The target was the YolD-like protein of Alicyclobacillus acidocaldarius.

Target sequence: MMLPEHRELMAQLQRERSRRKPPMLTEERMAELQYTLCEAIHEERAVRVTVFTPERDVVLVGRVPVHGRELRVRTTGGERVVRLDDVIGIE

Starting nanobody binder, numbered sequentially like the target: QVQLVESGGGLVQAGGSLRLSCTASGRTDDIYSVAWFRQAPGKEREFLATVGWNRGLAYYMDSVKGRFTISRDKGKNTVYLQMDSLKPEDTAVYYCTAELRDDPDEDYWGQGTQVTVSS

Here is the predicted structure of the unmutated complex.
Amino acid sequence: MMLPEHRELMAQLQRERSRRKPPMLTEERMAELQYTLCEAIHEERAVRVTVFTPERDVVLVGRVPVHGRELRVRTTGGERVVRLDDVIGIE
Amino acid sequence: QVQLVESGGGLVQAGGSLRLSCTASGRTDDIYSVAWFRQAPGKEREFLATVGWNRGLAYYMDSVKGRFTISRDKGKNTVYLQMDSLKPEDTAVYYCTAELRDDPDEDYWGQGTQVTVSS
Repeated sequence: MMLPEHRELMAQLQRERSRRKPPMLTEERMAELQYTLCEAIHEERAVRVTVFTPERDVVLVGRVPVHGRELRVRTTGGERVVRLDDVIGIE
Repeated sequence: QVQLVESGGGLVQAGGSLRLSCTASGRTDDIYSVAWFRQAPGKEREFLATVGWNRGLAYYMDSVKGRFTISRDKGKNTVYLQMDSLKPEDTAVYYCTAELRDDPDEDYWGQGTQVTVSS
């Protein structure tokens, strides 16, 4: 039986291995994401934005108004601030 | 803590180009995004463009879209602002700022670099 401090270290390592991480996107997919974001902002059309969270992906549907640095999605339930690095899909 | 240092400013003729750099040090693994702002004399600070640190997704305000390009090089902990087709009204002090993952309400700012565009 390992010492208690060794068990805690092993559990920490396992939790880090199990932690949910954002998907790695190909360069082609990133280019499509970039294009769609710019088009959505410029043409003010509604889009489906997929946002990574540690628990699960969240989909926000709405227009993407830009008033400054913050990226926002205007949904029927209100505006939601989205961090740019958490955006994993736009369609 | 994150420290940011801007460089690359200077005097350039209208129609010319400059490339600004913003180099980060310290807790750079915590950076979520880096943005460029500018402030002309007597005016409020103006947001220009932002880029996501890990993914490189970017967007721009209309005033600079098509003329300015933001990018980042994670290996050098550096964000760039390529400024083309410069106009006298682009004259300002340019600042970079970083948003951190763990403290999204606290922004870190550089000291600024002067860009002067002569007609």

All structures and effects on binding described here were predicted computationally, not measured.

The first step combined Thr50Tyr, Tyr59Met and Pro104Lys in the binder. Tyr59 had packed against target Ile41, Val66, Leu71 and Leu84 and hydrogen-bonded to the backbone of Gly68, Arg69 and Leu71, while Thr50 and Pro104 made only marginal contact. The set was computed to be unfavorable. Met59 kept only Ile41 and Leu71, and Lys104 found no steady partner. Tyr50 took over some backbone hydrogen bonding, apparently too little to compensate.

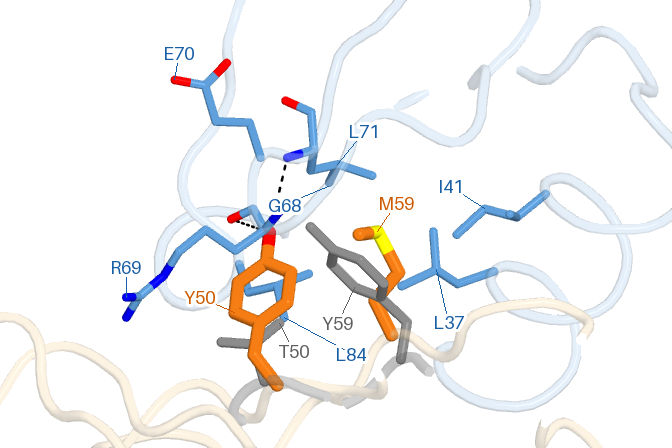
Tyr59Met and Thr50Tyr near target Ile41, Arg69, Leu71 and Leu84, with old side chains gray, new ones orange and target residues blue. Here and below, any dashes link polar atoms that lie close in one sampled model; the text counts only contacts that most of the models share.

Step 2 applied Gly52Ile to the unchanged baseline, at a CDR2 glycine that grazed target Leu84 and Asp85. The mutation was expected to reduce affinity sharply. No reliable complex emerged, possibly because there was no room for a branched side chain.

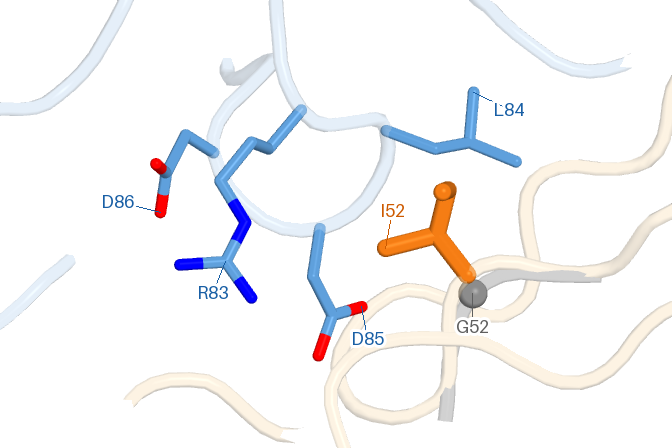
Gly52Ile overlaid on the baseline pose, beside target Leu84 and Asp85.

Glu99 in the binder's CDR3 formed a salt bridge with target Arg83, and step 3 reversed its charge with Glu99Lys. This was computed to be strongly unfavorable. The binder could not be placed with confidence, consistent with attraction turning into repulsion.

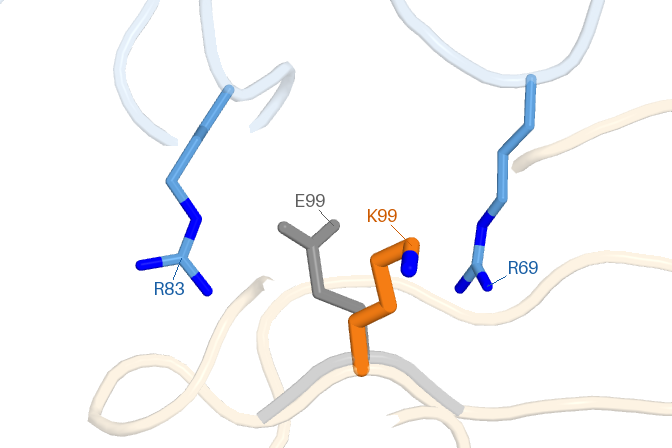
Glu99Lys overlaid on the baseline pose, near target Arg69 and Arg83.

Step 4 shortened the same bridging side chain with Glu99Asp. Predicted affinity was essentially unchanged, and the baseline stood. Asp99 still paired with target Arg83, suggesting that charge mattered more than length.

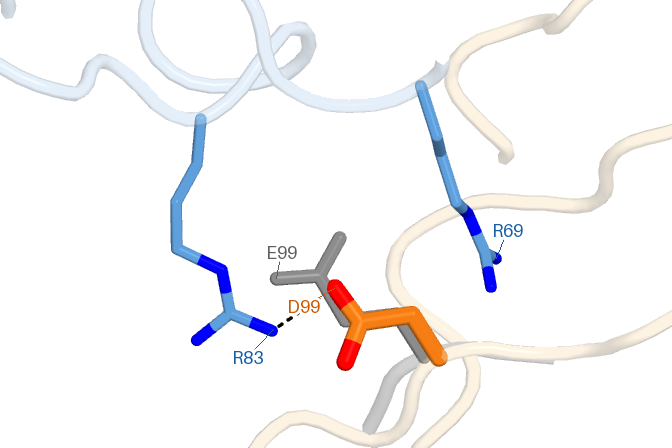
Glu99Asp with target Arg69 and Arg83.

Val51Pro, Gly56Ser and Leu57Tyr followed in step 5. Of these CDR2 residues, only Leu57 had made substantial contact, against target Leu33, Gln34, Leu37, Leu84 and Val87. A large loss of affinity was expected, and the pose was unresolved. Tyrosine may have crowded this mostly hydrophobic patch, or proline may have distorted the backbone.

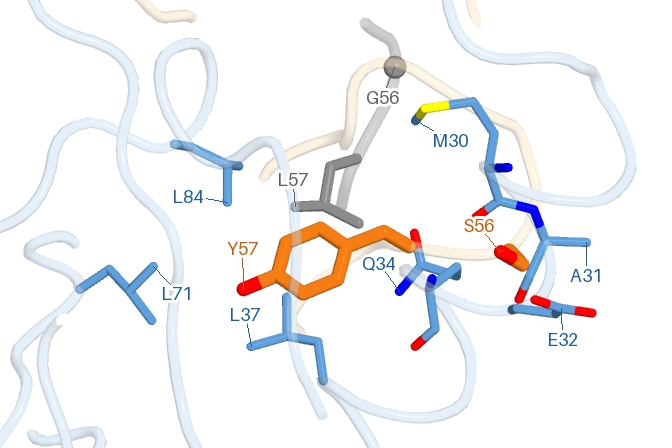
Leu57Tyr and Gly56Ser overlaid on the baseline pose, near target Met30, Gln34, Leu37 and Leu84.

Step 6 returned to the glycine beside target Leu84 and Asp85 with Gly52Val. The change was computed to be highly unfavorable. Val52 packed against Leu84, but binder Asn54 lost its hydrogen bonds to Asp85, and binder Tyr32 its bond to target Asp86. As with isoleucine, added bulk probably displaced neighboring polar groups.

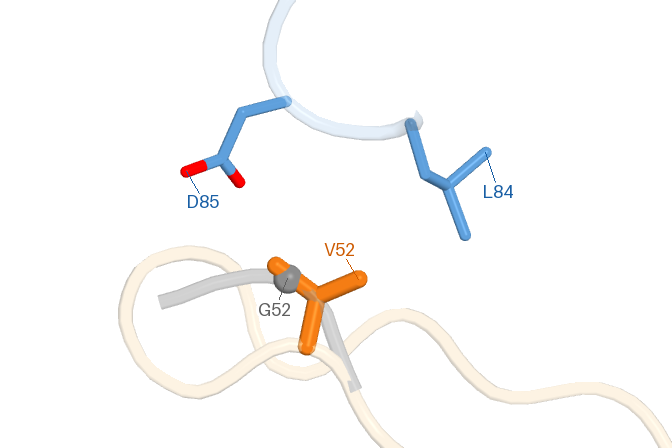
Gly52Val with target Leu84 and Asp85.

In step 7, Gly56Arg replaced another CDR2 glycine, one that lightly touched target Gln34 and Asp85. It was expected to reduce affinity greatly. No dependable pose was available to explain this, although the loop may need glycine's backbone freedom.

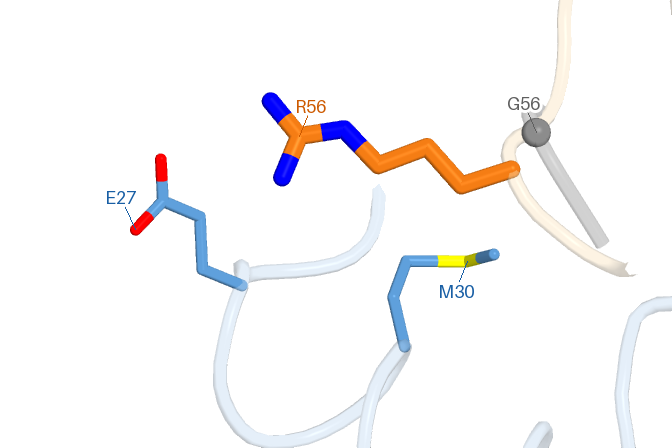
Gly56Arg overlaid on the baseline pose, near target Glu27 and Met30.

Step 8 comprised Trp53Asn, Leu57Met and Glu99Tyr. Trp53 had brushed target Asp85, Leu57 had covered the hydrophobic patch, and Glu99 had paired with target Arg83. Together they were computed to be very unfavorable, leaving the binding mode uncertain. Removal of the salt bridge was one plausible cause.

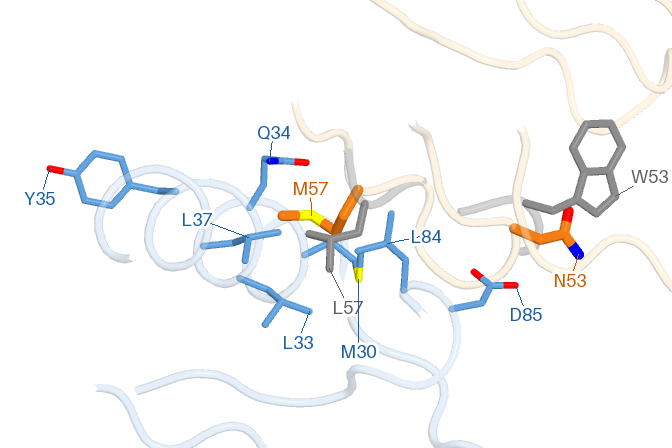
Leu57Met and Trp53Asn overlaid on the baseline pose, near target Leu33, Leu37, Leu84 and Asp85.

Step 9 introduced Tyr32Arg, Ala35Leu and Arg55Lys. On the target, Tyr32 had contacted Arg83, Asp85 and Asp86, Ala35 had rested against Arg69, and Arg55 had hydrogen-bonded to the backbone of Pro23 and Asp85. Affinity was expected to fall steeply, and no credible complex formed. Leucine may have crowded Arg69, and lysine offers fewer hydrogen-bond donors than arginine.

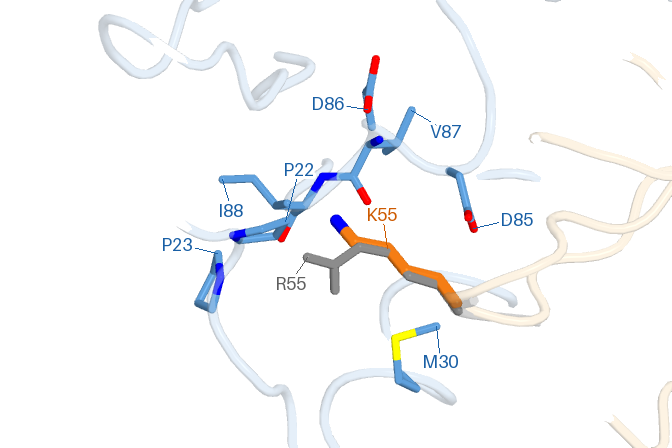
Arg55Lys overlaid on the baseline pose, near target Pro23, Asp85 and Val87.

Val34Trp, Thr50Asp and Leu57Gly made up step 10. Val34 and Thr50 had lain at the fringe of target Arg69, and Leu57 on the hydrophobic patch. The computed effect was strongly unfavorable, with no settled pose. Glycine removed the packing side chain, though the bulky tryptophan could also have disturbed the nanobody's fold.

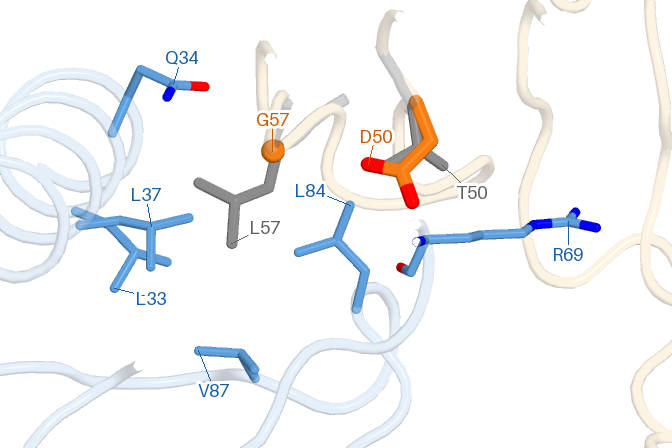
Leu57Gly and Thr50Asp overlaid on the baseline pose, near target Leu33, Leu37, Arg69 and Leu84.

Step 11 joined Ala35Met, beside target Arg69, with Gly52Arg, beside Leu84, and Tyr59Leu, at the tyrosine that both packed and hydrogen-bonded around Leu71. This combination was expected to reduce affinity severely and gave no trustworthy pose. The earlier results at position 52 suggested that filling it could have been enough.

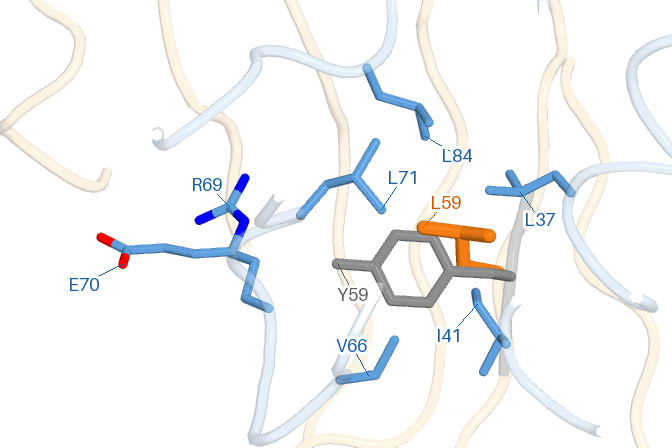
Tyr59Leu overlaid on the baseline pose, near target Ile41, Val66 and Leu71.

Step 12 tested Tyr32Arg alone. This CDR1 tyrosine had packed against target Arg83 and Asp85 and hydrogen-bonded to Asp86. The mutation was expected to enhance affinity and entered the baseline. Arg32 formed a salt bridge with Asp86, which apparently outweighed the like charge of Arg83, against which it still packed. The loss in step 9 therefore probably involved the accompanying mutations.

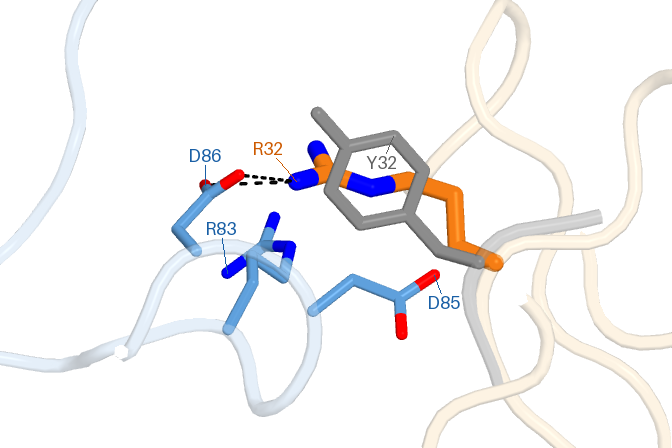
Tyr32Arg with target Arg83, Asp85 and Asp86.

Step 13 added Ser33Thr, Arg55Asn and Glu99Asp. Ser33 had hydrogen-bonded to target Arg69, and Glu99 had paired with Arg83. Arg55 had packed on target Leu25, Met30 and Asp85 and bonded to the backbone of Pro23, Asp85 and Val87. The trio was computed to be favorable and became the baseline. Thr33 kept the bonds to Arg69 and added packing on Arg83 and Leu84, Asn55 bonded to the backbone of Leu84 and Val87, and Asp99 bridged both arginines. Binder Arg101 also gained a salt bridge with target Asp85. This richer polar network may explain the gain, which could not be assigned to one mutation.

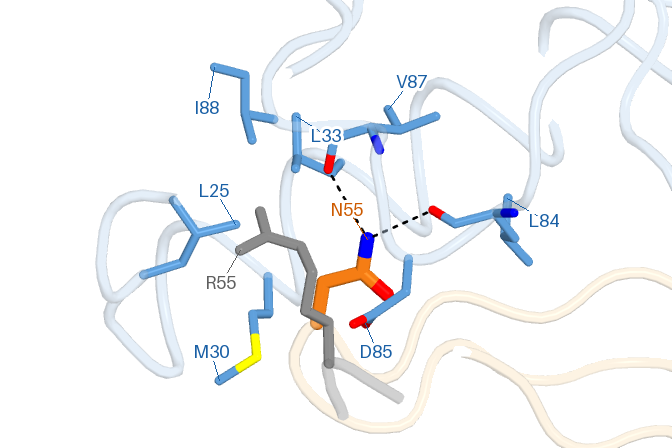
Arg55Asn with target Met30, Leu84, Asp85 and Val87.

Leu57Ser, Arg101Asn and Asp107Arg were applied in step 14. Leu57 had occupied the hydrophobic patch, Arg101 had paired with target Asp85 and Asp86, and Asp107 with target Arg69 and Arg83. A major reduction in affinity was expected. The pose became indeterminate, plausibly because nonpolar packing and charge pairing were disrupted together.

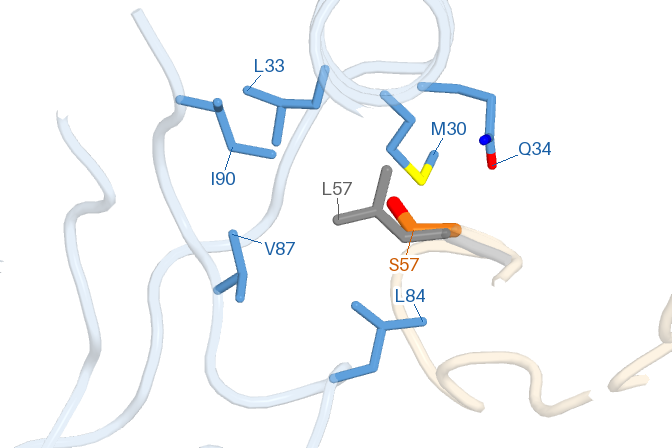
Leu57Ser overlaid on the baseline pose, near target Leu33, Gln34, Leu84 and Val87.

Step 15 was the reversion Asn55Arg, at the residue bonded to the backbone of target Leu84 and Val87. It was computed to be strongly unfavorable. Arg55 regained target Met30 but did not bond to Leu84, and salt bridges from binder Asp99 to Arg83 and binder Arg101 to Asp85 disappeared. In this background, the shorter asparagine seemed to seat the surrounding network better.

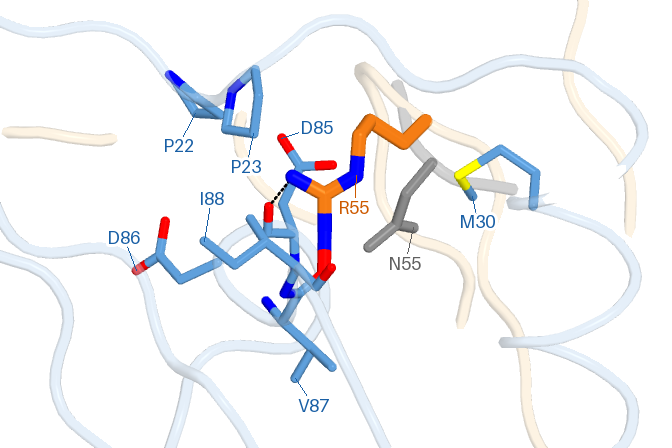
Asn55Arg with target Pro23, Met30, Asp85 and Val87.

Step 16 grouped Gly56Leu, Leu57Met and Asp107Asn. Gly56 had skimmed target Met30 and Gln34, Leu57 had packed alongside, and Asp107 had bridged the target arginines. Affinity was expected to drop markedly, with no well-defined complex. Replacing Gly56 was again a candidate cause, as was the lost charge.

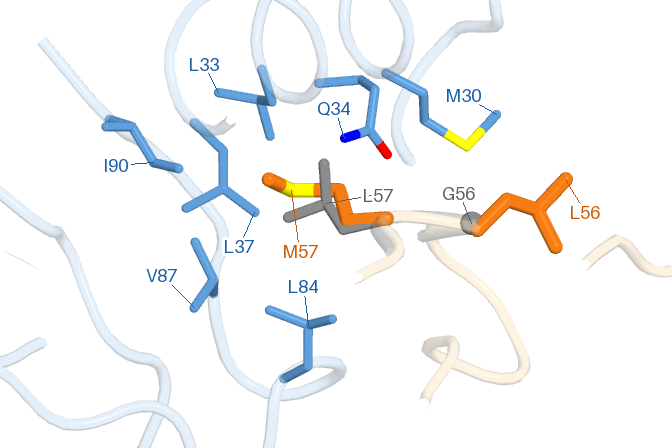
Leu57Met and Gly56Leu overlaid on the baseline pose, near target Met30, Leu33, Gln34 and Val87.

In step 17, Ala35Asp altered a packing contact with target Arg69, while Arg101Tyr and Asp107Tyr replaced the partners of the target's aspartates and arginines, respectively. The computed effect was about neutral, so the baseline was retained. Asp35 formed a salt bridge with Arg69. Tyr101 packed on target Lys21 and Pro22 and hydrogen-bonded to Asp85, and Tyr107 packed on both arginines and bonded to Arg83. These contacts apparently offset the lost charge pairs.

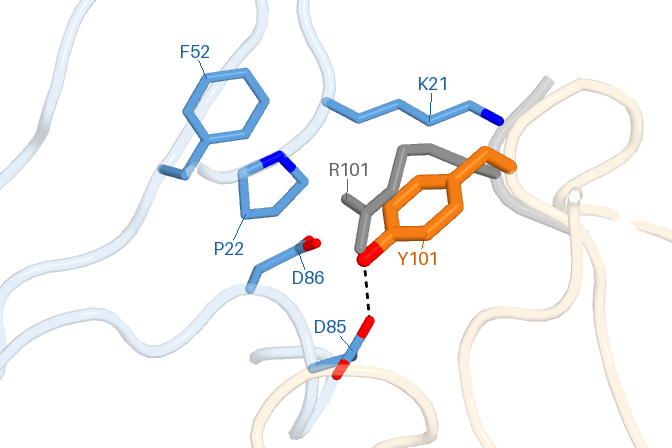
Arg101Tyr with target Lys21, Pro22, Asp85 and Asp86.

Step 18 combined Thr33Trp, Leu57Gly and Asp102Thr. Thr33 had sat among target Arg69, Arg83 and Leu84, Leu57 on the hydrophobic patch, and Asp102 loosely near target Arg19. The set was computed to be highly unfavorable and yielded no convincing pose. Tryptophan may have overfilled its site while glycine left the patch bare.

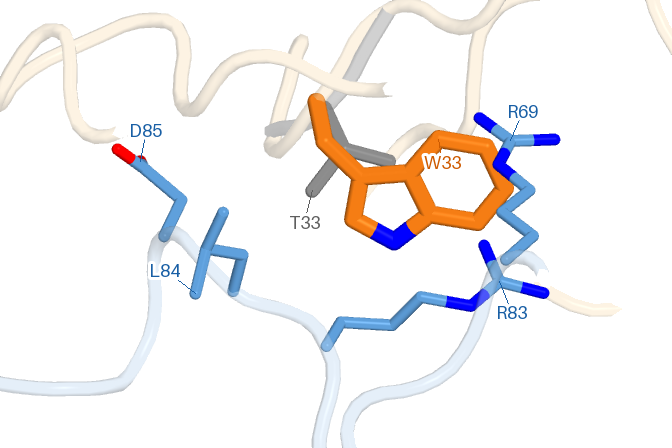
Thr33Trp overlaid on the baseline pose, near target Arg69, Arg83 and Leu84.

Step 19, Asn55Gly, removed the amide that bonded to the backbone of target Leu84 and Val87. This was expected to reduce affinity drastically. No reliable pose remained, supporting an anchoring role for asparagine.

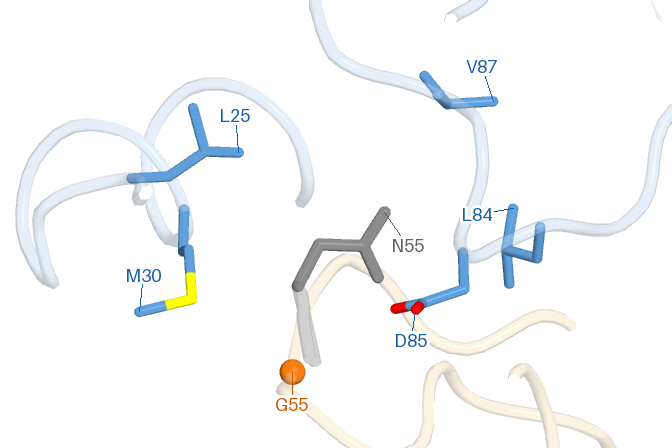
Asn55Gly overlaid on the baseline pose, near target Leu84, Asp85 and Val87.

The best design was that of step 13, carrying Tyr32Arg, Ser33Thr, Arg55Asn and Glu99Asp. It had a confidently modelled interface and was expected to bind far more strongly than the starting nanobody.

Final sequence: QVQLVESGGGLVQAGGSLRLSCTASGRTDDIRTVAWFRQAPGKEREFLATVGWNNGLAYYMDSVKGRFTISRDKGKNTVYLQMDSLKPEDTAVYYCTADLRDDPDEDYWGQGTQVTVSS

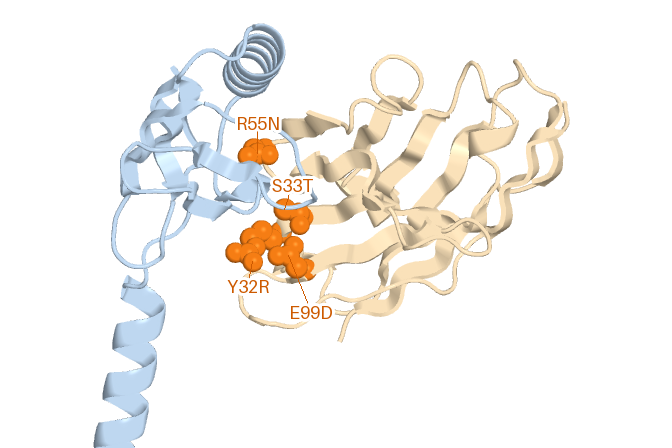
The final complex, with the target pale blue, the binder pale orange and side chains differing from the start as orange spheres.

Overall, the predictions favored a binder that matched the target's charges. Target Arg69 and Arg83 called for an acid at binder position 99, supported by Asp107 and Thr33, while target Asp85 and Asp86 suited binder Arg32 and Arg101. Tyrosines at 101 and 107 were tolerated together with Asp35. In CDR2, binder Asn54 hydrogen-bonded to Asp85, and Asn55 was preferred to arginine or glycine against the backbone of Leu84 and Val87.

Nonpolar packing came largely from binder Leu57, against target Leu33, Leu84 and Val87, and binder Tyr59, which lay against Ile41, Val66 and Leu71 while bonding to the nearby backbone. Every variant altering either fared worse, although always alongside other mutations. The predictions argued most directly against bulky replacements for binder Gly52 or Gly56 and a positive charge at position 99.